Side-chain swaps in a minibinder against a Pseudomonadota regulator

The target is a regulator protein from Pseudomonadota, or possibly one domain of it: MNSISTDTSATNLHLVAALQEERSAVWTLYCQIAEMKPFSSENAIRPMLSEFSQLLIDYISFGHFSIYEHLITEKQHQTSTLSYAEKMYPAFSNTTESAITFSDTYDDGKRKFNTENLAQDLSVLGERLAERMELEDRLCSMLLH

The starting binder has 63 residues: MSEERRRKLALEFLRRYRRPKPRRSHIRAYKRANPGESEEELIDLLSEVYTDEELEELADVIR

Here is the predicted structure of the unmutated complex.
């Protein structure tokens, strides 16, 4: 076992495992918030949305810095892998945009807080996250193999 | 080199999703993805995106 020498395969396995743990935590809190319908109490839901938004952005950013960036740089000589990753990036980036927009809406720190669209926004976000995770699974498979 | 390309990609991401109040989540996530990078290397990267004032606000997450 290498103690100081970077083993790219071992590092990538660690990154993928960490991403999957973050993914599980995101879904757990997503479901907890979704189960609070109807969203009648700002005091109950605002702290949970803030926590969820921070976790969501942690997860999305980590996926970009860990899986996508490592794939592009480590597999740059595999033409089909690089081409696939670059083709997928617009879809990957769109899911990042969706998560950031949700966070901007519900974790902006302003006293104005409106739950009128929350149920719909959560539904749309859930679909985007499922799409993101399918893309991540493909990218993770390529990174590890 | 591969390291320089990864730096470029990280800077593009941080600039694209920059907000008036810097997101601590982005810094935390970058550190987790690049555990071998020193605090000095992280500050060098972040100085391309954030002002000195913003870096001071982020000092605890940078450490």

The site is largely helical. Target Phe62 and Phe65 offer an aromatic surface, Ile57, Ile72 and Ile100 add nonpolar patches, and Glu22, Asp58, Glu69, Glu86, Glu97 and Asp104 supply negative charge. The binder meets it mainly with its first and second helices and the loop between them.

All structures here are computed, and each outcome reflects a prediction about the interface rather than a measured affinity. Every swap is in the binder, and each variant is made from and compared with the running best, initially the starting design.

1. Does predicted binding rise after p.Arg28Glu?

Result: No, it falls sharply. Arg28, in the binder's second helix, forms a salt bridge with target Asp58, whereas glutamate finds no lasting partner. Reversing the charge removes an attraction and probably adds repulsion from this acidic surface.

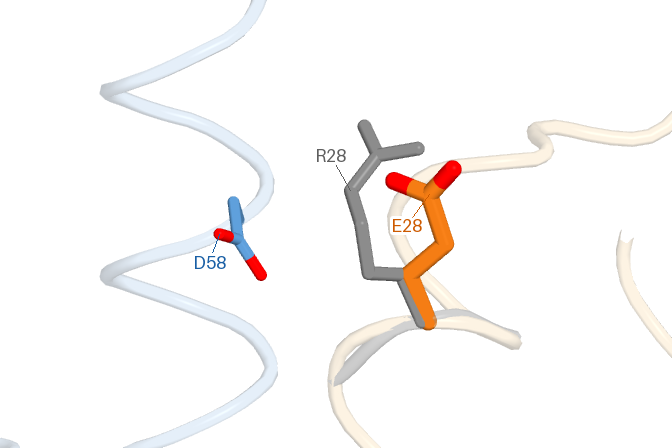
The p.Arg28Glu swap beside target Asp58, with the old side chain gray, the new one orange and the target residue blue. These views use one predicted model apiece and draw its polar contacts as dashes; a bond that most other predictions lack is treated as absent in the text.

2. Which direction does modelled binding move with p.Ala29Phe?

Result: Steeply downward. Ala29, in the binder's second helix, nestles against target Ser61, Phe62 and Phe65. The variant cannot be placed reliably on the target, which suggests that a space suited to a methyl group cannot take a ring.

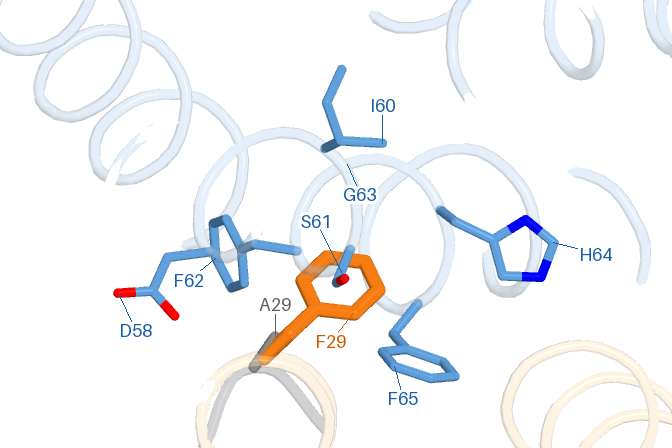
The p.Ala29Phe swap overlaid on the earlier pose, near target Ser61, Phe62 and Phe65.

3. How does the variant with p.Arg23Gly and p.Tyr30His stack up against the running best on predicted binding?

Result: Far behind it. In the binder's second helix, Arg23 hydrogen-bonds to target Ser103 and pairs with Asp104, while binder Tyr30 rests against target Phe65. The variant has no dependable bound arrangement. Glycine removes a charge and may loosen the helix, and histidine offers less nonpolar surface, but their effects cannot be separated.

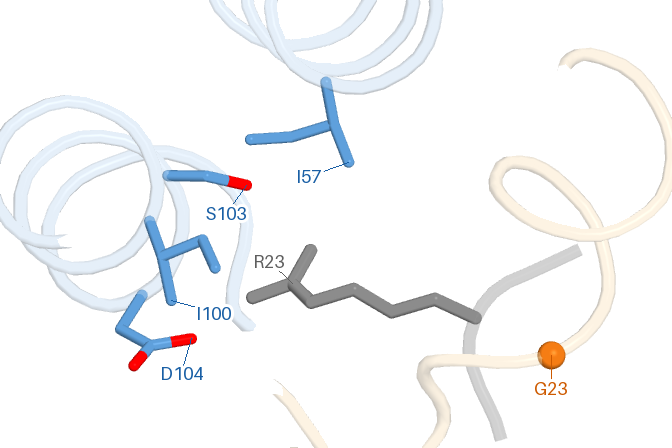
The p.Arg23Gly swap overlaid on the earlier pose, near target Ser103 and Asp104.

4. What is the expected affinity change for the variant with p.Arg19Gln and p.Tyr30Pro?

Result: A large decrease. Neutral glutamine cannot reproduce the salt bridge from Arg19, in the binder's loop, to target Asp104. Proline removes the ring that meets target Phe65 and may distort the second helix. Either could explain why no convincing complex emerges.

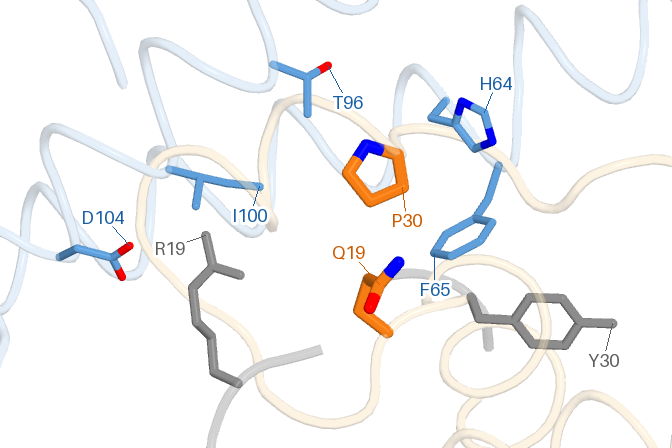
The p.Arg19Gln and p.Tyr30Pro swaps overlaid on the earlier pose, with target Phe65 and Asp104.

5. How should the p.Phe13Ile variant be ranked against the running best in predicted binding?

Result: Far below it. From the binder's first helix, Phe13 reaches target Ser61, His64, Phe65 and Thr96. With isoleucine the binder's placement becomes uncertain. Being hydrophobic is apparently not enough, since a short, branched chain cannot cover the same surface as a flat ring.

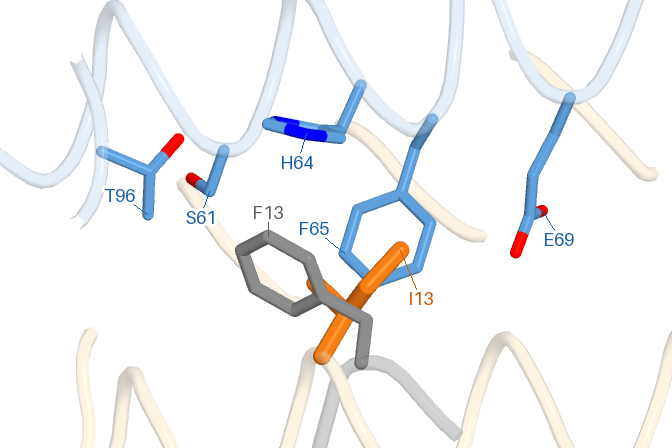
The p.Phe13Ile swap with target Ser61, His64, Phe65 and Thr96.

6. Does computed binding rise after p.Tyr30Leu?

Result: No, it drops a long way. Binder Tyr30 lies against target Phe65, and replacing it alone leaves no trustworthy binding geometry. Leucine is nonpolar and comfortable in helices, so the missing feature is probably tyrosine's shape or aromatic character.

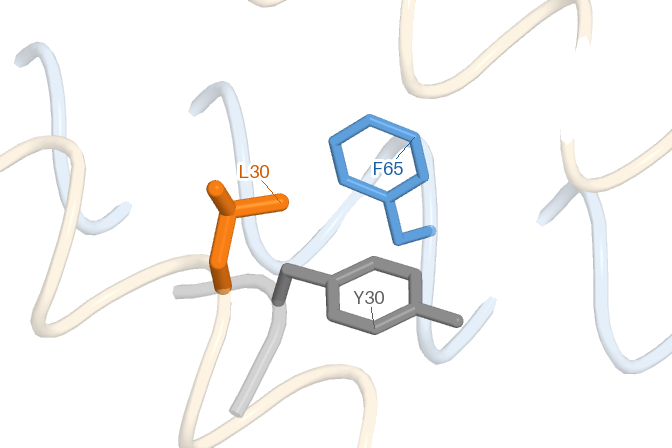
The p.Tyr30Leu swap beside target Phe65.

7. Which direction does predicted binding move with p.Leu14Gln and p.Arg32Gln?

Result: Sharply downward. Leu14 in the binder's first helix touches target Phe65, while Arg32 in its second lies along target Phe62 and forms a salt bridge with Glu22. The glutamines give up both hydrophobic surface and charge. The variant's contacts cannot be resolved, and either loss may be responsible.

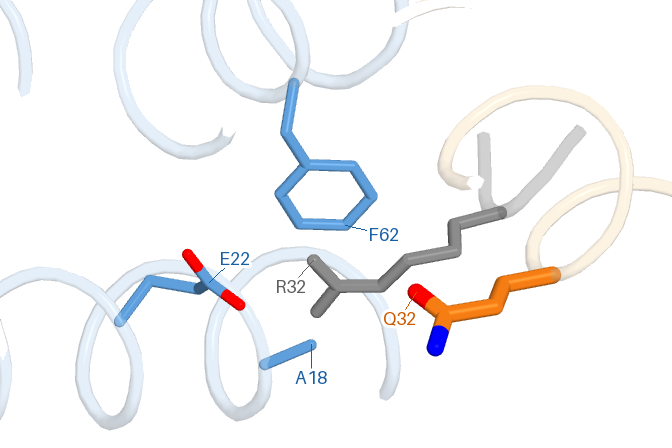
The p.Arg32Gln swap overlaid on the earlier pose, near target Ala18, Glu22 and Phe62.

8. How does the p.Arg32Met variant stack up against the running best on modelled binding?

Result: Well behind it. Methionine could in principle mimic the nonpolar stem of binder Arg32 against target Phe62, but it cannot pair with target Glu22. No reliable complex appears, suggesting that the charged tip matters.

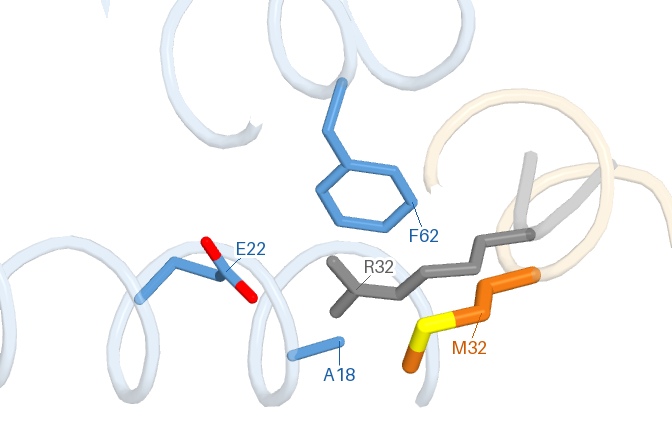
The p.Arg32Met swap overlaid on the earlier pose, near target Ala18, Glu22 and Phe62.

9. What is the expected affinity change for the p.Arg28Tyr variant?

Result: A large decrease. Tyrosine cannot keep the salt bridge to target Asp58, and the binder's position becomes unclear. Since a neutral residue fares badly here as well as an acidic one, losing the positive charge is the likely common cause.

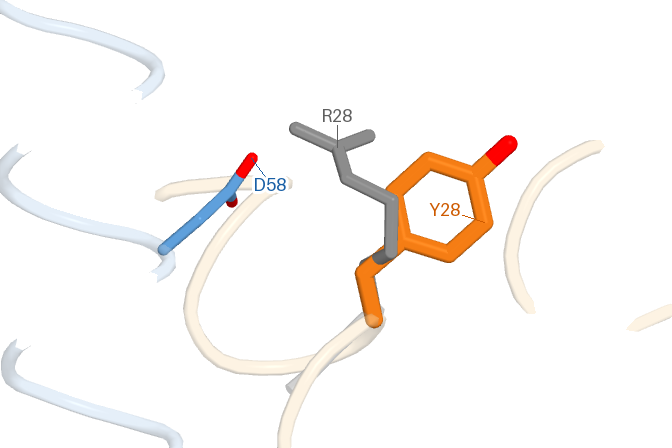
The p.Arg28Tyr swap overlaid on the earlier pose, beside target Asp58.

10. How should the variant with p.Ser2Tyr and p.Arg28Val be ranked against the running best in computed binding?

Result: Far below it. Ser2, near the binder's amino terminus, hydrogen-bonds to target Gln76 before the swap; afterwards the whole interface is uncertain. Valine's inability to pair with target Asp58 may be explanation enough, so the effect of binder Tyr2 remains unknown.

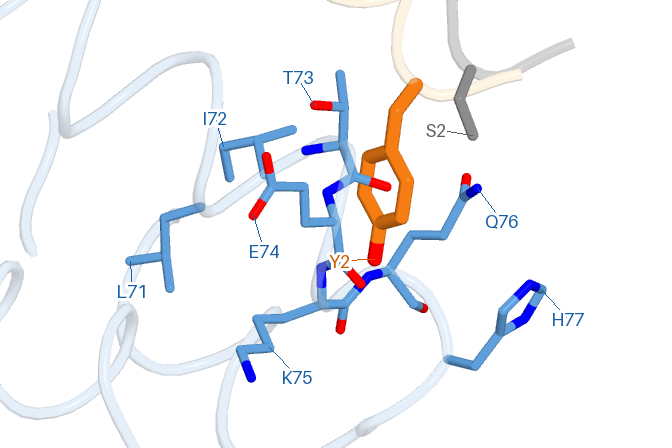
The p.Ser2Tyr swap overlaid on the earlier pose, beside target Leu71 through His77.

11. Does predicted binding rise after p.Leu9Pro?

Result: No, it falls. Leu9, in the binder's first helix, sits against target Glu69 and Ile72. Proline still touches Glu69 but no longer reaches Ile72. That lost hydrophobic contact, perhaps with strain in the helix, plausibly accounts for the decline.

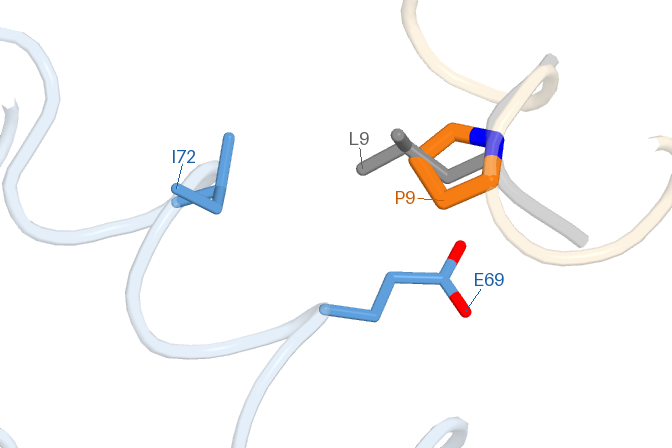
The p.Leu9Pro swap with target Glu69 and Ile72.

12. Which direction does modelled binding move with p.Tyr17Glu?

Result: Downward. Tyr17, in the binder's first helix, hydrogen-bonds to target Ser93 and Glu97 and lies across Thr96, Glu97 and Ile100. Glutamate keeps the Ile100 contact but brings a negative charge close to Glu97, which probably repels it. Binder Arg16 also trades its salt bridge with Glu97 for a hydrogen bond to target Tyr89, and binder Phe13 loses touch with target Ser61 and Thr96.

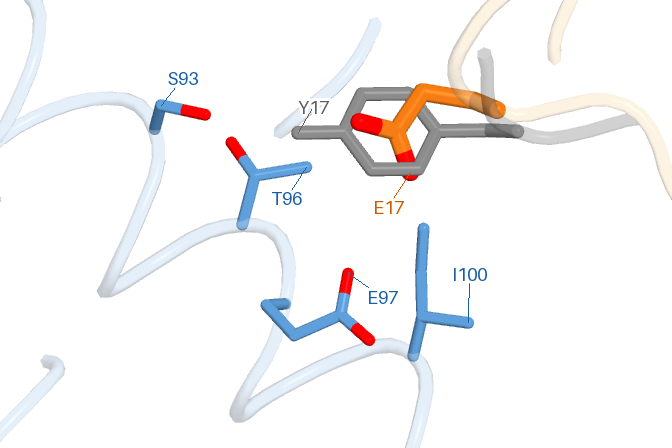
The p.Tyr17Glu swap with target Ser93, Thr96, Glu97 and Ile100.

13. How does the p.Arg16Leu variant stack up against the running best on predicted binding?

Result: Far behind it. Arg16, in the binder's first helix, pairs with target Glu97. Leucine has nothing to offer a carboxylate, which may be why the variant cannot be positioned with any assurance.

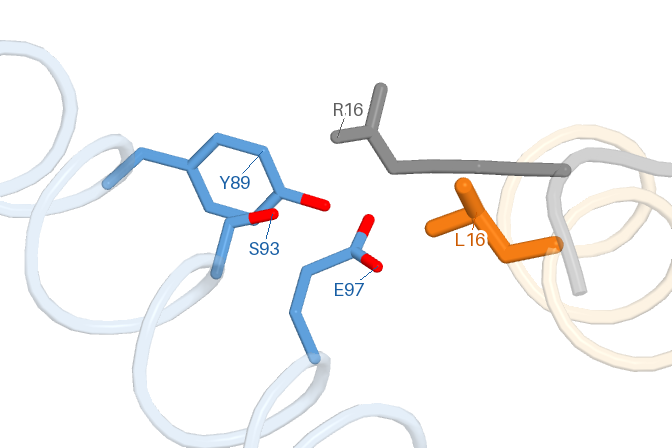
The p.Arg16Leu swap overlaid on the earlier pose, near target Tyr89, Ser93 and Glu97.

14. What is the expected affinity change for the variant with p.Leu14Phe and p.Pro22Phe?

Result: A large increase. Pro22, early in the binder's second helix, makes no persistent contact, but Phe22 reaches target Ile57, Ile100 and Ser103. Binder Phe14 meets target Phe65, as leucine does. Binder Lys21 gains hydrogen bonds to target Ser103, and binder Arg5 reaches target Leu82, while binder Ala10, Phe13 and Tyr17 lose contact with target Phe65, Thr96 and Ser93, respectively. Covering more nonpolar surface may explain the gain, though neither swap is tested alone. Both carry forward in the new running best.

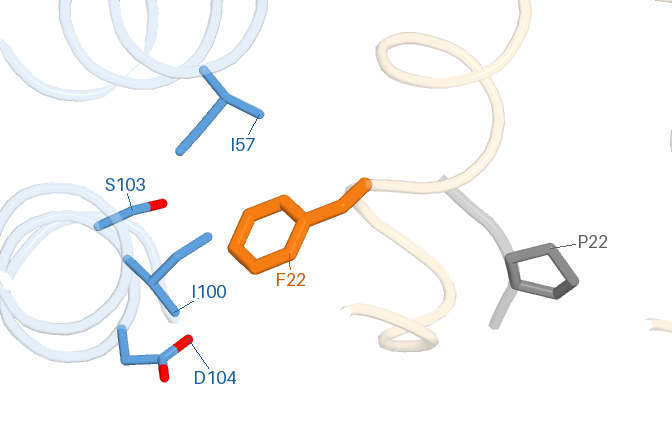
The p.Pro22Phe swap, with the old binder overlaid on the new pose, near target Ile57, Ile100, Ser103 and Asp104.

15. How should the p.Arg32Tyr variant be ranked against the running best in predicted binding?

Result: Below it. Tyrosine keeps the contact with target Phe62 and adds Leu15, but gives up the salt bridge to Glu22. Binder Ala29 also loses target Phe62 and Phe65, although binder Ser25 gains a hydrogen bond to target Gln54. The new contacts apparently do not repay the lost charge and packing.

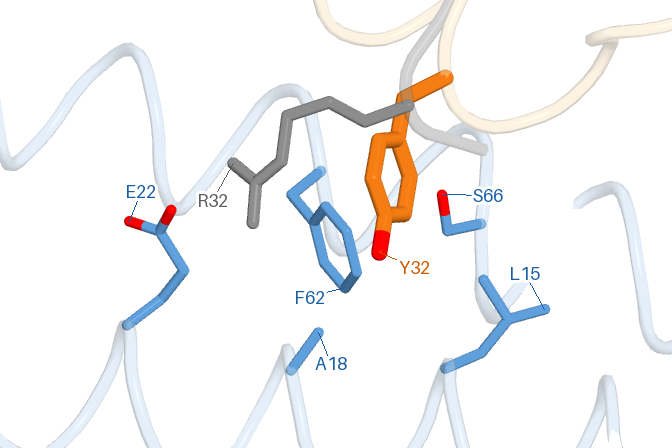
The p.Arg32Tyr swap with target Leu15, Glu22 and Phe62.

16. Does computed binding rise after p.Ala33Tyr and p.Asn34Thr?

Result: No, it falls steeply. Ala33, ending the binder's second helix, fits against target Phe65 and Ser66. Its backbone and the following loop residue, Asn34, hydrogen-bond to target His70. The variant yields no credible bound structure. Tyrosine may crowd the interface, or threonine may miss the hydrogen bond, and the pair does not reveal which.

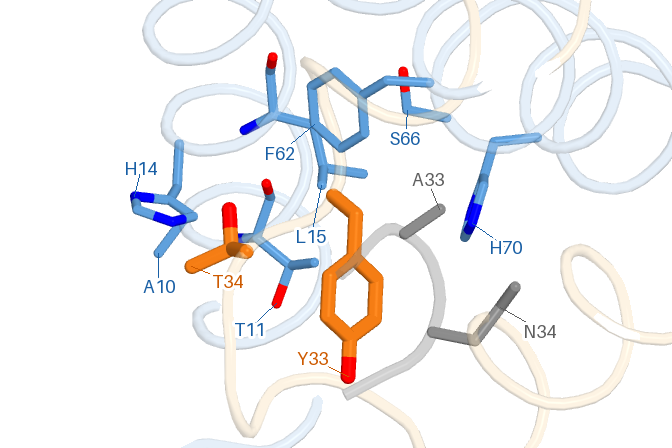
The p.Ala33Tyr and p.Asn34Thr swaps overlaid on the earlier pose, near target Phe62, Ser66 and His70.

17. Which direction does predicted binding move with p.Phe22Lys?

Result: Nowhere; it stays about flat. Lysine keeps contact with target Ile57 and Ser103 and loses Ile100, while adding a hydrogen bond to Ser103 and a salt bridge to Asp104. Binder Lys21 loses its own bonds to Ser103 and Asp104, so one lysine seems simply to take over from the other. The running best keeps Phe22.

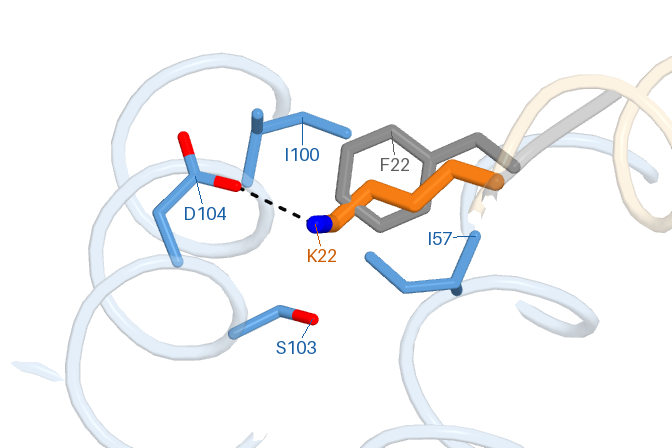
The p.Phe22Lys swap with target Ile57, Ile100, Ser103 and Asp104.

18. How does the p.Arg18Tyr variant stack up against the running best on modelled binding?

Result: Ahead of it. Neither residue at this binder loop position stays in contact with the target. Elsewhere, binder Tyr17 regains its hydrogen bond to target Ser93, and binder Arg5 loses target Leu82. The effect may be indirect, as the contacts do not clearly explain it. The swap carries forward.

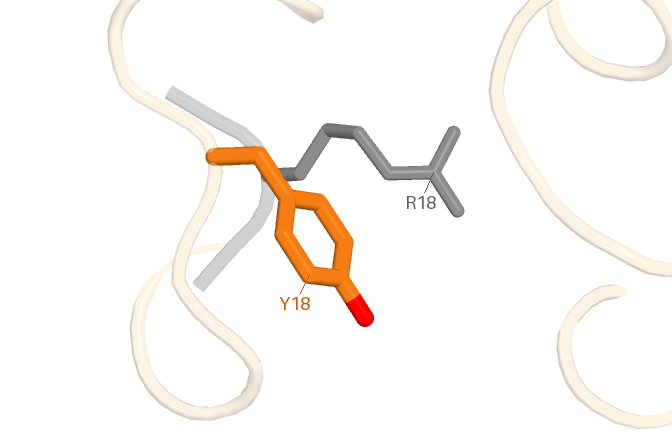
The p.Arg18Tyr swap, with no target residue near enough to be drawn.

The best design overall carries p.Leu14Phe, p.Arg18Tyr and p.Pro22Phe, has a confidently modelled interface, and is predicted to bind far better than the start: MSEERRRKLALEFFRRYYRPKFRRSHIRAYKRANPGESEEELIDLLSEVYTDEELEELADVIR

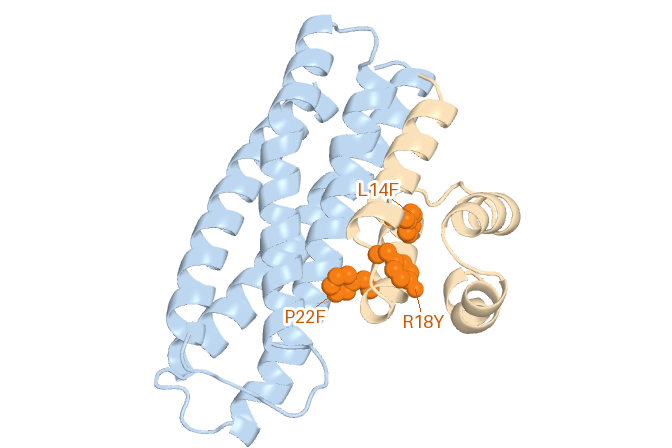
The whole final complex, with the target pale blue, the binder pale orange and the side chains that differ from the start as orange spheres.

The predictions favor a binder that surrounds target Phe65 with aromatic side chains. Binder Phe13 and Tyr30 both fare much better than the aliphatic replacements tried, and Phe14 joins them in the best design. Binder position 29 appears to need a small residue, as may position 33. Binder Leu9 suits target Ile72, and binder Tyr17 suits the mixed surface from target Ser93 to Ile100. At binder position 22, phenylalanine and lysine both reach target Ile57 and Ser103 and serve about equally. Tyrosine is preferred to arginine at position 18, for unclear reasons.

Around that core, the predictions favor positive charges facing the target's acids, most clearly binder Arg28 opposite Asp58 and binder Arg32 opposite Glu22. Binder Arg16 matters in the starting design, although its bridge to target Glu97 is absent from the final interface. Binder Arg19 and Lys21 pair with target Asp104, but neither is tested alone. The changes to avoid are neutralizing or reversing the paired charges, placing an acid beside target Glu97, forcing bulk into the close fit at binder Ala29, and putting proline within the contacting helices.